Biochemist: A lone aspartate among lysines and arginines marks this site on the target, an M48 family metallopeptidase from Clostridium.

The target sequence is: MSLQQLQSNLLFLGKDYEVVQIIYNDDKIKIFIRGKNIEIYIPKIIKKVDYKYLIWGKLKIWYREMCRDIIEEKLNNYCRILNVKYNNFRIKDQKTRWGSCSSKNNLNFNWRIIMAPEWVLDYIIVHELCHLIHFNHSKDFWNEVRKYIPNYEEAILWLKVNGYKLMSIN

The starting minibinder, 83 residues long, is: SIEKVLKKILDSGDEEKSKKAKEIVAKFKKKMAKTAKESAKIFGISGSESVLEDLPESRKLYEEDILDQLKELAGDDDFDDLF

Folding the sequences together gives this model.
Amino acid sequence: MSLQQLQSNLLFLGKDYEVVQIIYNDDKIKIFIRGKNIEIYIPKIIKKVDYKYLIWGKLKIWYREMCRDIIEEKLNNYCRILNVKYNNFRIKDQKTRWGSCSSKNNLNFNWRIIMAPEWVLDYIIVHELCHLIHFNHSKDFWNEVRKYIPNYEEAILWLKVNGYKLMSIN
Amino acid sequence: SIEKVLKKILDSGDEEKSKKAKEIVAKFKKKMAKTAKESAKIFGISGSESVLEDLPESRKLYEEDILDQLKELAGDDDFDDLF
Repeated sequence: MSLQQLQSNLLFLGKDYEVVQIIYNDDKIKIFIRGKNIEIYIPKIIKKVDYKYLIWGKLKIWYREMCRDIIEEKLNNYCRILNVKYNNFRIKDQKTRWGSCSSKNNLNFNWRIIMAPEWVLDYIIVHELCHLIHFNHSKDFWNEVRKYIPNYEEAILWLKVNGYKLMSIN
Repeated sequence: SIEKVLKKILDSGDEEKSKKAKEIVAKFKKKMAKTAKESAKIFGISGSESVLEDLPESRKLYEEDILDQLKELAGDDDFDDLF
């Protein structure tokens, strides 16, 4: 069981990182991206037991922290570029959508979008920000998206072809 | 809370949504039980809480995810959806 997870890869910004477990002499689990690997530092004392749920719990925290930090940074940049403001944003676990914008200007993003290529993530963020200007998917809405993501149709296609794989990840 | 949204779905009379909601909660409970079993073994070996310090936060995130999924199932989100 744990050997199969030792051989698994993890997606981050569209790249497939090899998971490398590193046994070390400390008392905390740590996760880093280094080169083409996601390195998981495992305390020596626990290596002799099944620890997969502990690792997955730490990965869940790590994915959410990375997702929140990157989306917040991109929102700050794109809000300046588009000259818009949003009320609040949240990272959610939803099975039917990548993002949304409420009538009260609250933004929601599926945590799984951190696994998509960065240019697809950029499209998703700009898409939701454009709803602050145009509520419906009118011609004006898509013209607004095109100003900032000229090839946005490619991102839509990528999500159609690959999105189901991301949505299946717990 | 998970219990509140689950009760709302079960009380709705929608059998398909009720079945799906029960499956979501059952999977969550099973994962939490396996996590608890694993953490008890780790604590028994190490005698240390440091390795387990992230469990409360990870459990909270699992709970938030299940709540998000149940709210989506119930149609009880707080946003306008333009899929």

Structural biologist: The structures and binding effects we discuss are all computed, and only experiments could confirm them.

Biochemist: The first trial is K34E with D80I. Binder K34 rests against target Y53, while binder D80 has no steady partner. Does the pair undermine what the starting design does well?

Structural biologist: Yes, predicted binding is worse, so the start remains our working design. E34 loses the tyrosine, I80 reaches a target patch including C101, H131 and F135, and the binder shifts. The new patch may not repay what is lost around target Y53.

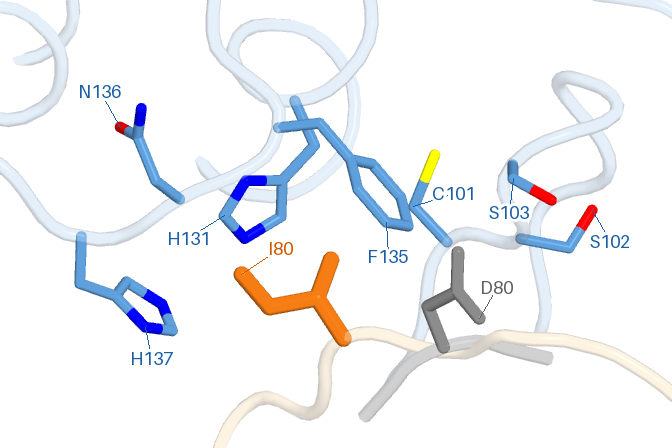
D80I near target C101, H131 and F135, with the old side chain gray, the new one orange and target residues blue. These views use one predicted model apiece and draw its polar contacts as dashes; some don't hold up in repeat predictions, and the text doesn't count them.

Biochemist: Next come E38D, E57L and L82I. Binder E38 hydrogen-bonds to the target backbone from Y51 to L54, binder E57 touches target I61, and binder L82 has no stable contact. Would ordering this variant give me a better binder?

Structural biologist: No, a far worse one is predicted. In a shifted pose, D38 holds only target Y53, L57 disengages, and I82 meets target W98, I124 and H127. Glutamate appears to cap the start of a target helix, and aspartate may be too short to do that as well, though the substitutions aren't separated.

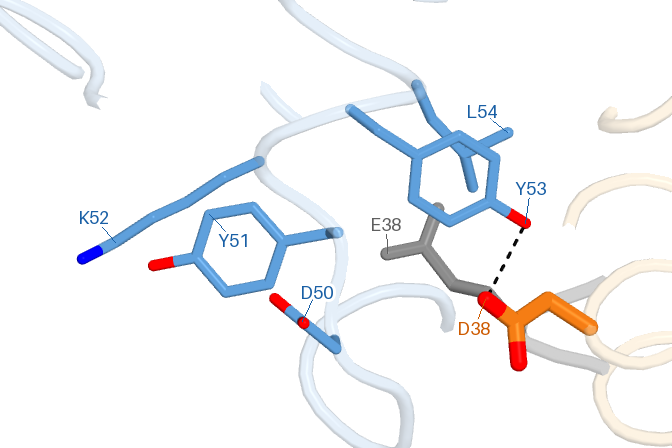
E38D beside target D50 through L54.

Biochemist: Take F28Y, D54E and D65M. Binder F28 has no steady partner, D54 pairs with target K58, and binder D65 bridges to target K60 and R64 but sits near that lone aspartate, D93. True or false: these boost affinity.

Structural biologist: True, predicted affinity rises, and this becomes the working design. The pose adjusts, Y28 hydrogen-bonds to target D93 and N170, binder E54 keeps the salt bridge, and M65 lies against target K60 and D93. Relieving repulsion between the aspartates could help, as could the new hydroxyl.

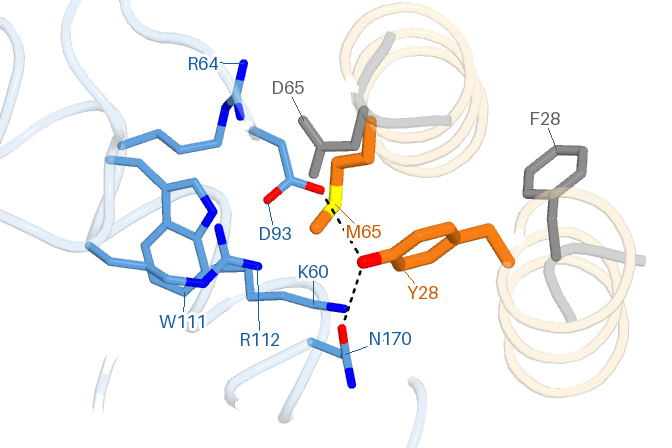
D65M and F28Y among target K60, R64, D93 and N170.

Biochemist: Now E54D with Q69N. Binder E54 pairs with target K58, and binder Q69 hydrogen-bonds to target D93 and touches its neighbour K95. Is complex formation favoured or disfavoured?

Structural biologist: Neither, by the predictions, so the working design stands. D54 pairs with target K28 and K58, while binder N69 still bonds to target D93. Both shorter side chains keep their chemistry, which probably suffices.

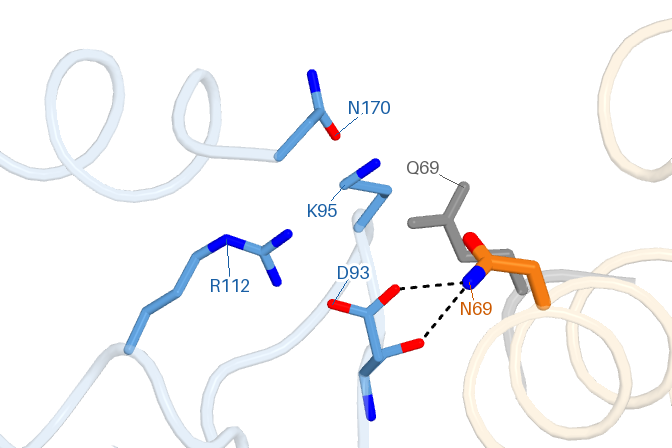
Q69N near target D93 and K95.

Biochemist: A quick check on E38G with S50G. Binder E38 caps the target helix, and binder S50 bonds to the backbone of target D27. Gain, loss or wash?

Structural biologist: A large predicted loss, and neither is kept. G38 only grazes target L54, and G50 hardly reaches target D27 and K28. Glycine has no side chain to make those hydrogen bonds and may also loosen the binder's helices.

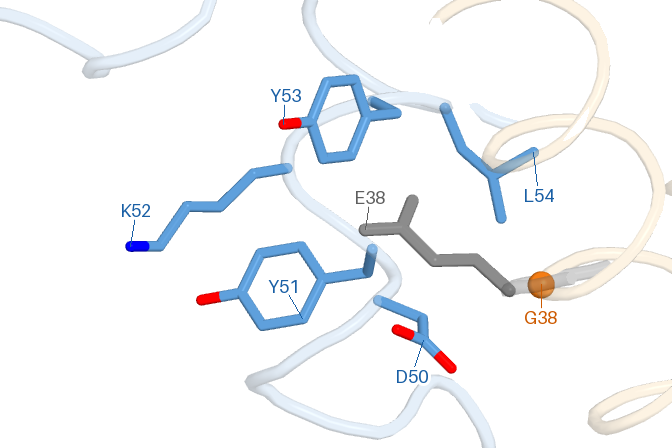
E38G opposite target K52, Y53 and L54.

Biochemist: Consider Q69Y with D78H. Binder Q69 bonds to target D93, while binder D78 skims target R97, S100 and S102. Does this variant retain, exceed or fall short of the working design's binding?

Structural biologist: It is predicted to fall far short and is dropped. No reliable pose emerges, so there are no new contacts to read. A tyrosine might be too bulky beside target D93, but that is conjecture.

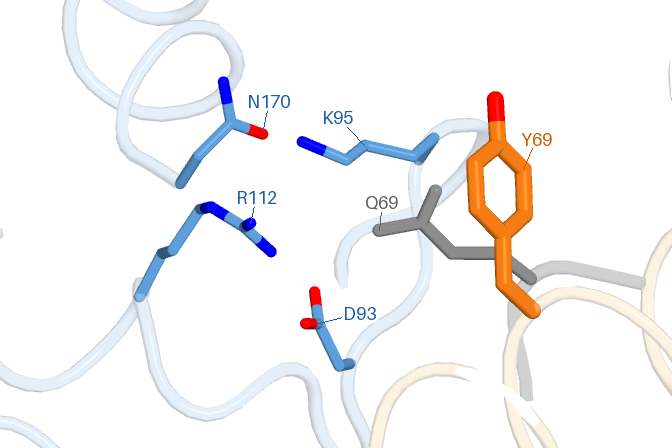
Q69Y with target D93, K95, R112 and N170.

Biochemist: Then Y28Q, E38F and S46F. Binder Y28 bonds to target D93 and N170, binder E38 supplies the cap, and binder S46 touches target I45. Do these undermine the working design?

Structural biologist: Yes, severely in the predictions, so it stays unchanged. Q28 loses its partners, F46 still meets target I45, and F38 lies against target I46, D50, Y51 and L54. A phenyl ring cannot replace the backbone hydrogen bonds, which plausibly contributes.

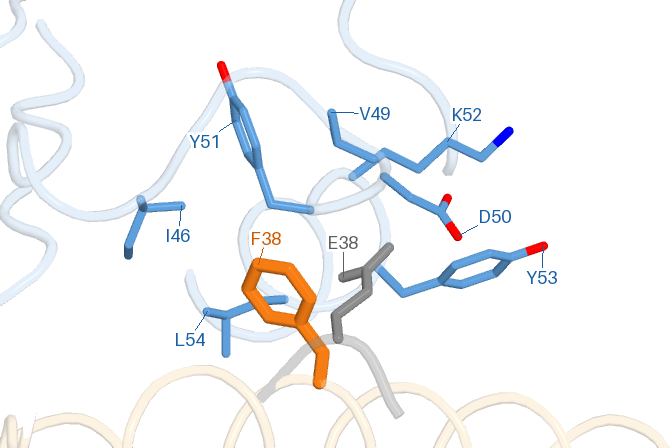
E38F among target I46, D50, Y51 and L54.

Biochemist: What about E38W with E72W? Binder E38 holds the target helix, and binder E72 hydrogen-bonds to the target loop backbone at K95 and T96, plus the T96 side chain. Would I be ordering a better binder?

Structural biologist: No, expect a much worse one, which we leave behind. The complex has no trustworthy pose. Presumably large indoles are poor replacements for carboxylates that accept backbone hydrogen bonds.

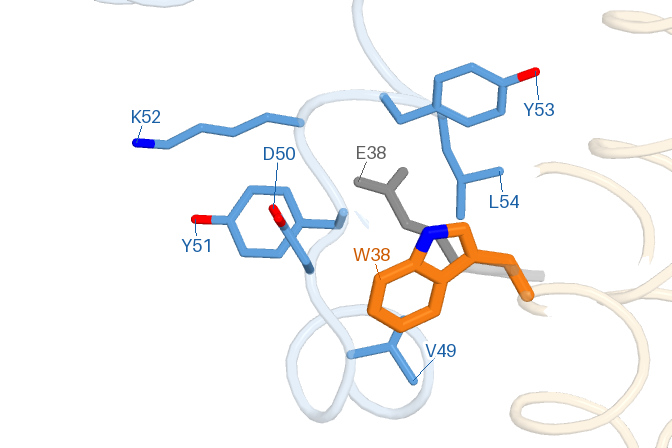
E38W alongside target V49 through L54.

Biochemist: This trial combines L61F and D80L. Binder L61 nestles among target G57, K60, I61 and R64, and binder D80 has no regular partner. True or false: affinity goes up.

Structural biologist: False, computed affinity goes down, and neither carries forward. F61 keeps those neighbours except target G57, L80 meets target F135, and binder Y62 loses its hydrogen bond to target K60. The rigid ring may fit this helix surface less well than leucine.

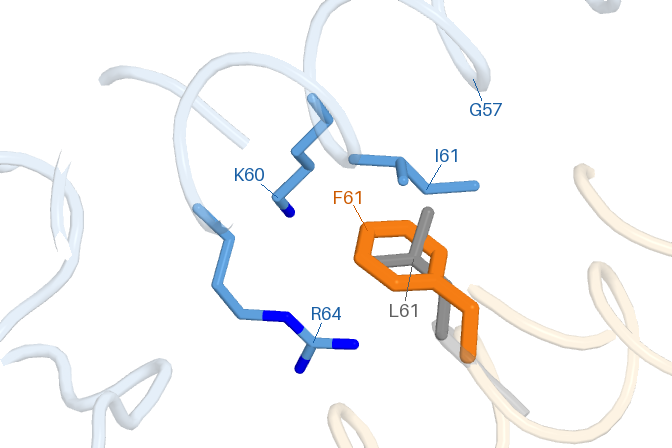
L61F against target G57, K60, I61 and R64.

Biochemist: Next, E72R with F79Q. Binder E72 grips the target loop from Q94 to T96, and binder F79 brushes target S103. Do they favour or disfavour the complex?

Structural biologist: The predictions strongly disfavour it, so the working design holds. No dependable pose is available to inspect. Arginine cannot accept the loop's hydrogen bonds, and target K95 and R97 might repel it.

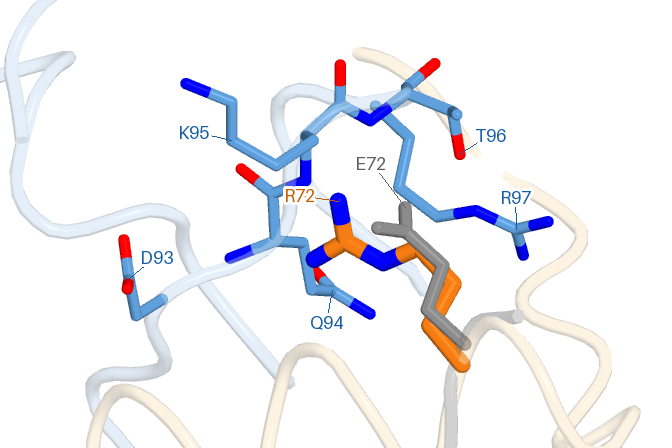
E72R laid onto the earlier design's pose, beside target D93 through R97.

Biochemist: Now E54D with S58V. Binder E54 forms a salt bridge with target K58, and binder S58 has no steady contact in the working design. Gain, loss or wash?

Structural biologist: A predicted gain, and both enter the working design. D54 keeps the bridge and leans on that lysine, while V58 settles against target G57 and K58. Since E54D made little difference alongside Q69N, added nonpolar contact from valine is the likelier cause, although it isn't tested alone.

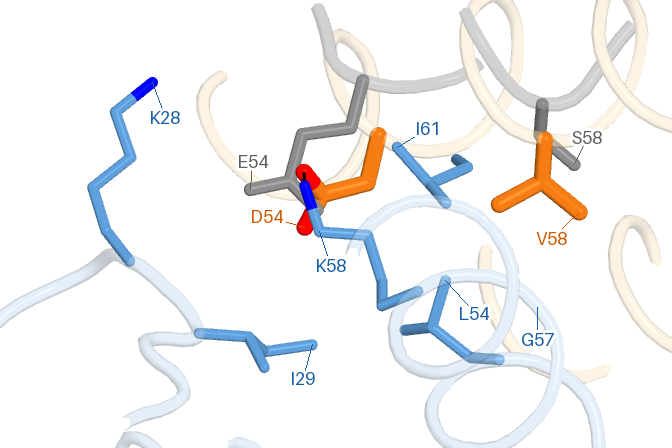
E54D and S58V near target K28, G57 and K58.

Biochemist: Then K22Y with P56A. Neither old binder residue steadily touches the target. Does the variant retain, exceed or fall short of our current binding?

Structural biologist: It is predicted to exceed it, and both are carried forward. Neither new residue has a steady target contact, so direct contacts don't explain this. Replacing a proline within a helix might stabilise the binder itself.

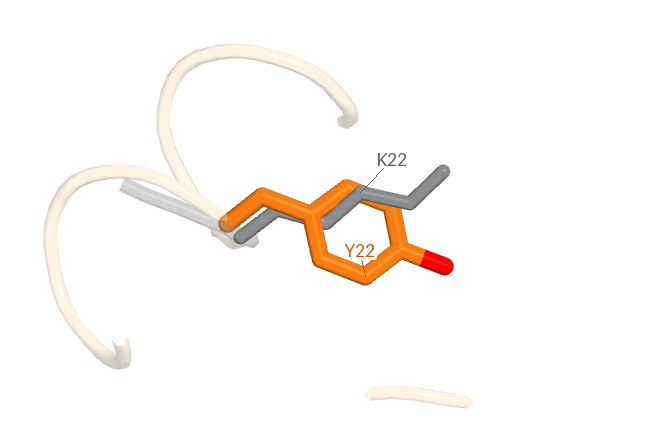
K22Y, with no target residue close enough to be drawn.

Biochemist: Take E38D with M65H. Binder E38 bonds to the target backbone at K52, Y53 and L54, and binder M65 rests on target D93. Does this undermine what we have?

Structural biologist: Yes, modelled binding weakens, so both are set aside. D38 keeps the backbone bonds to target Y53 and L54 but misses K52. Binder H65 bonds to target R64 and D93 and touches target W111. An incomplete cap may outweigh those additions.

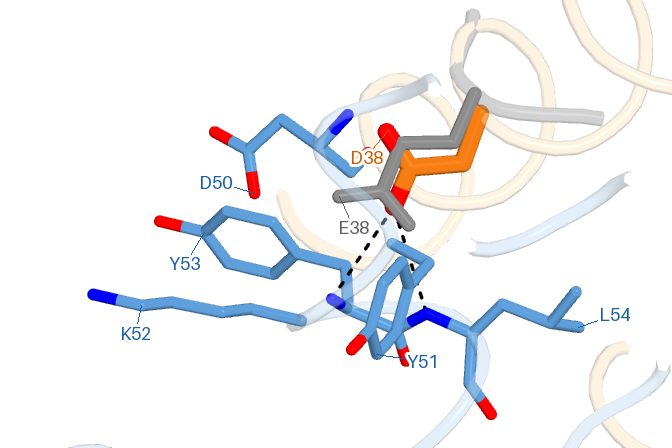
E38D facing target Y51, K52, Y53 and L54.

Biochemist: How about I42Y with E72L? Binder I42 contacts target I46 and V49, while binder E72 bonds to target K95 and T96. Would ordering that get me a better binder?

Structural biologist: No, the prediction is far worse, and we keep the working design. Y42 lies against target I45 and I46. Binder L72 touches target Q94 and R97 but makes no hydrogen bonds. Losing that grip on the loop is a likely cost, though tyrosine could contribute.

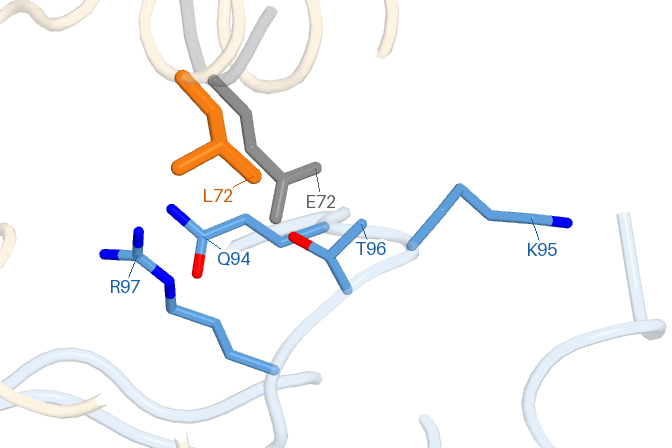
E72L beside target Q94, K95, T96 and R97.

Biochemist: Consider D54G, Y62R and D68E. Binder D54 pairs with target K58, binder Y62 bonds to target K60, and binder D68 bonds to the backbone of target D93. True or false: affinity improves.

Structural biologist: False, predicted affinity drops sharply, and none is adopted. The binder shifts, with G54 barely reaching target L54 and R62 just grazing target Y53. Binder E68 keeps its backbone bond and pairs with target R64. Giving up both lysine contacts probably matters, and arginine may be unwelcome on this positive surface.

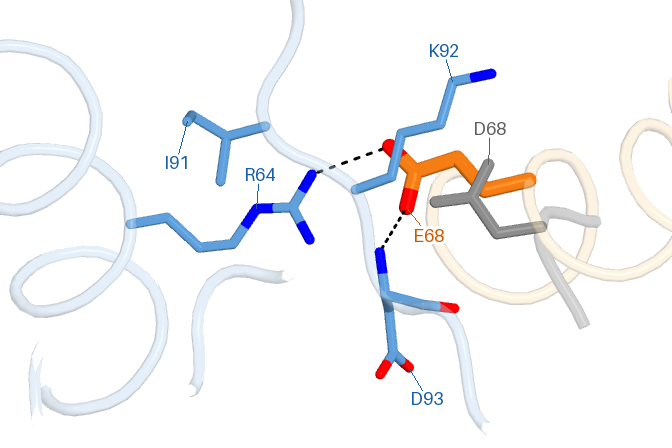
D68E near target R64, K92 and D93.

Biochemist: Next is Y28F with L82I. Binder Y28 bonds to target D93 and N170, and binder L82 skims target K104. Is complex formation favoured or disfavoured?

Structural biologist: Neither, it is computed to be about the same, so the working design stays. In a shifted pose, F28 brushes target D93, I82 brushes target T96 and W98, and binder F79 gains target S102 and F135. Either the hydroxyl matters little or the new contacts compensate.

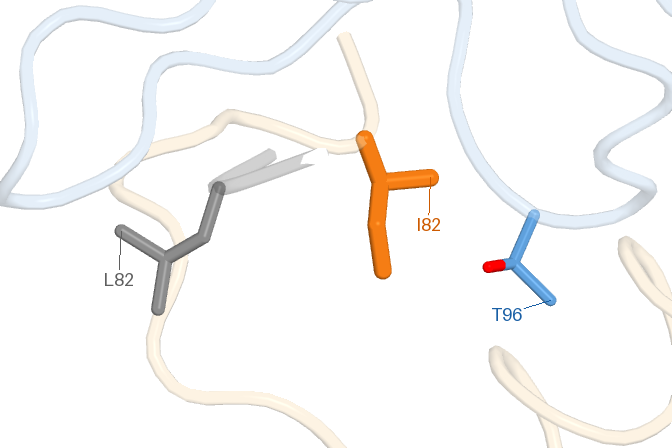
L82I near target T96, with the old binder laid onto the new pose.

Biochemist: A quick check on K31Y with Q69N. Binder K31 touches target N170 and sits near the like-charged target K60, while binder Q69 bonds to target D93. Gain, loss or wash?

Structural biologist: A predicted wash, and neither is kept. Y31 meets target Y53 and N170, and binder N69 still bonds to target D93. Binder Y28 and K34 lose hydrogen bonds to target N170 and Y53 respectively, perhaps cancelling any benefit.

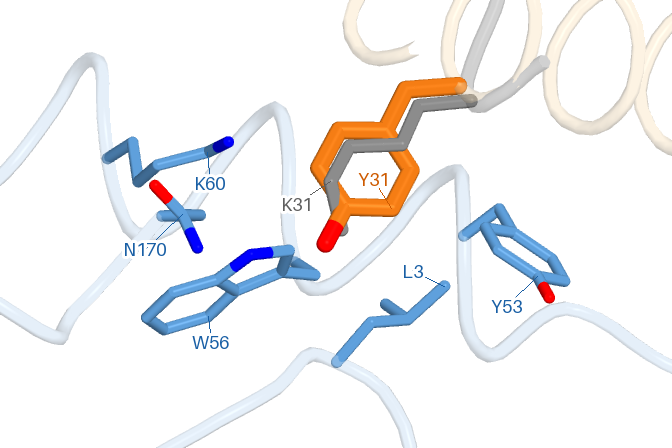
K31Y among target Y53, W56, K60 and N170.

Biochemist: Which design is best overall?

Structural biologist: The working design with K22Y, F28Y, P56A, S58V and D65M, and position 54 back at aspartate. It is predicted to bind far better than the start, with a confidently modelled interface.

Its sequence is: SIEKVLKKILDSGDEEKSKKAYEIVAKYKKKMAKTAKESAKIFGISGSESVLEDLAEVRKLYEEMILDQLKELAGDDDFDDLF

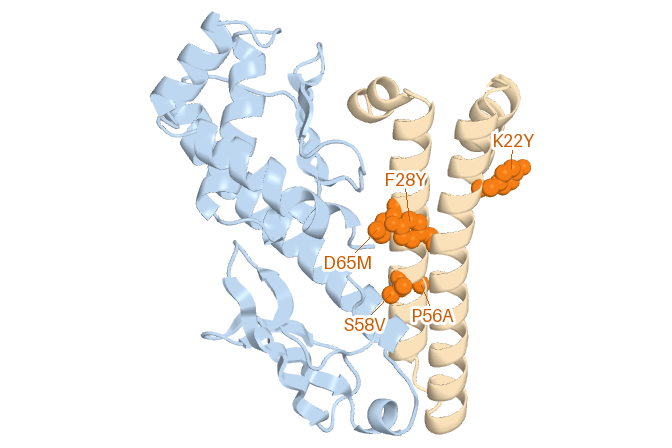
The whole final complex, with the target pale blue, the binder pale orange and side chains that differ from the start as orange spheres.

Biochemist: So what does this target want from a binder?

Structural biologist: The predictions favour glutamates at binder positions 38 and 72, one capping the target helix at K52 to L54, the other holding the target loop at K95 and T96. Every variant replacing either fares worse, though always with other substitutions present.

Between those anchors, they favour an acid at binder 54 for target K58, and modest nonpolar side chains, V58 and L61, against the target helix. Binder Y62 engages target K60. Around target D93, the favoured arrangement is methionine at binder 65, a backbone hydrogen bond from binder D68, and either glutamine or asparagine at binder 69.

They argue against shortening the anchors or swapping them for glycine, hydrophobic residues or positive charge. More tentatively, avoid aromatic rings at binder 61 and 69 and proline at binder 56. New hydrophobic contacts from the binder's tail bring no predicted gain in the combinations tried.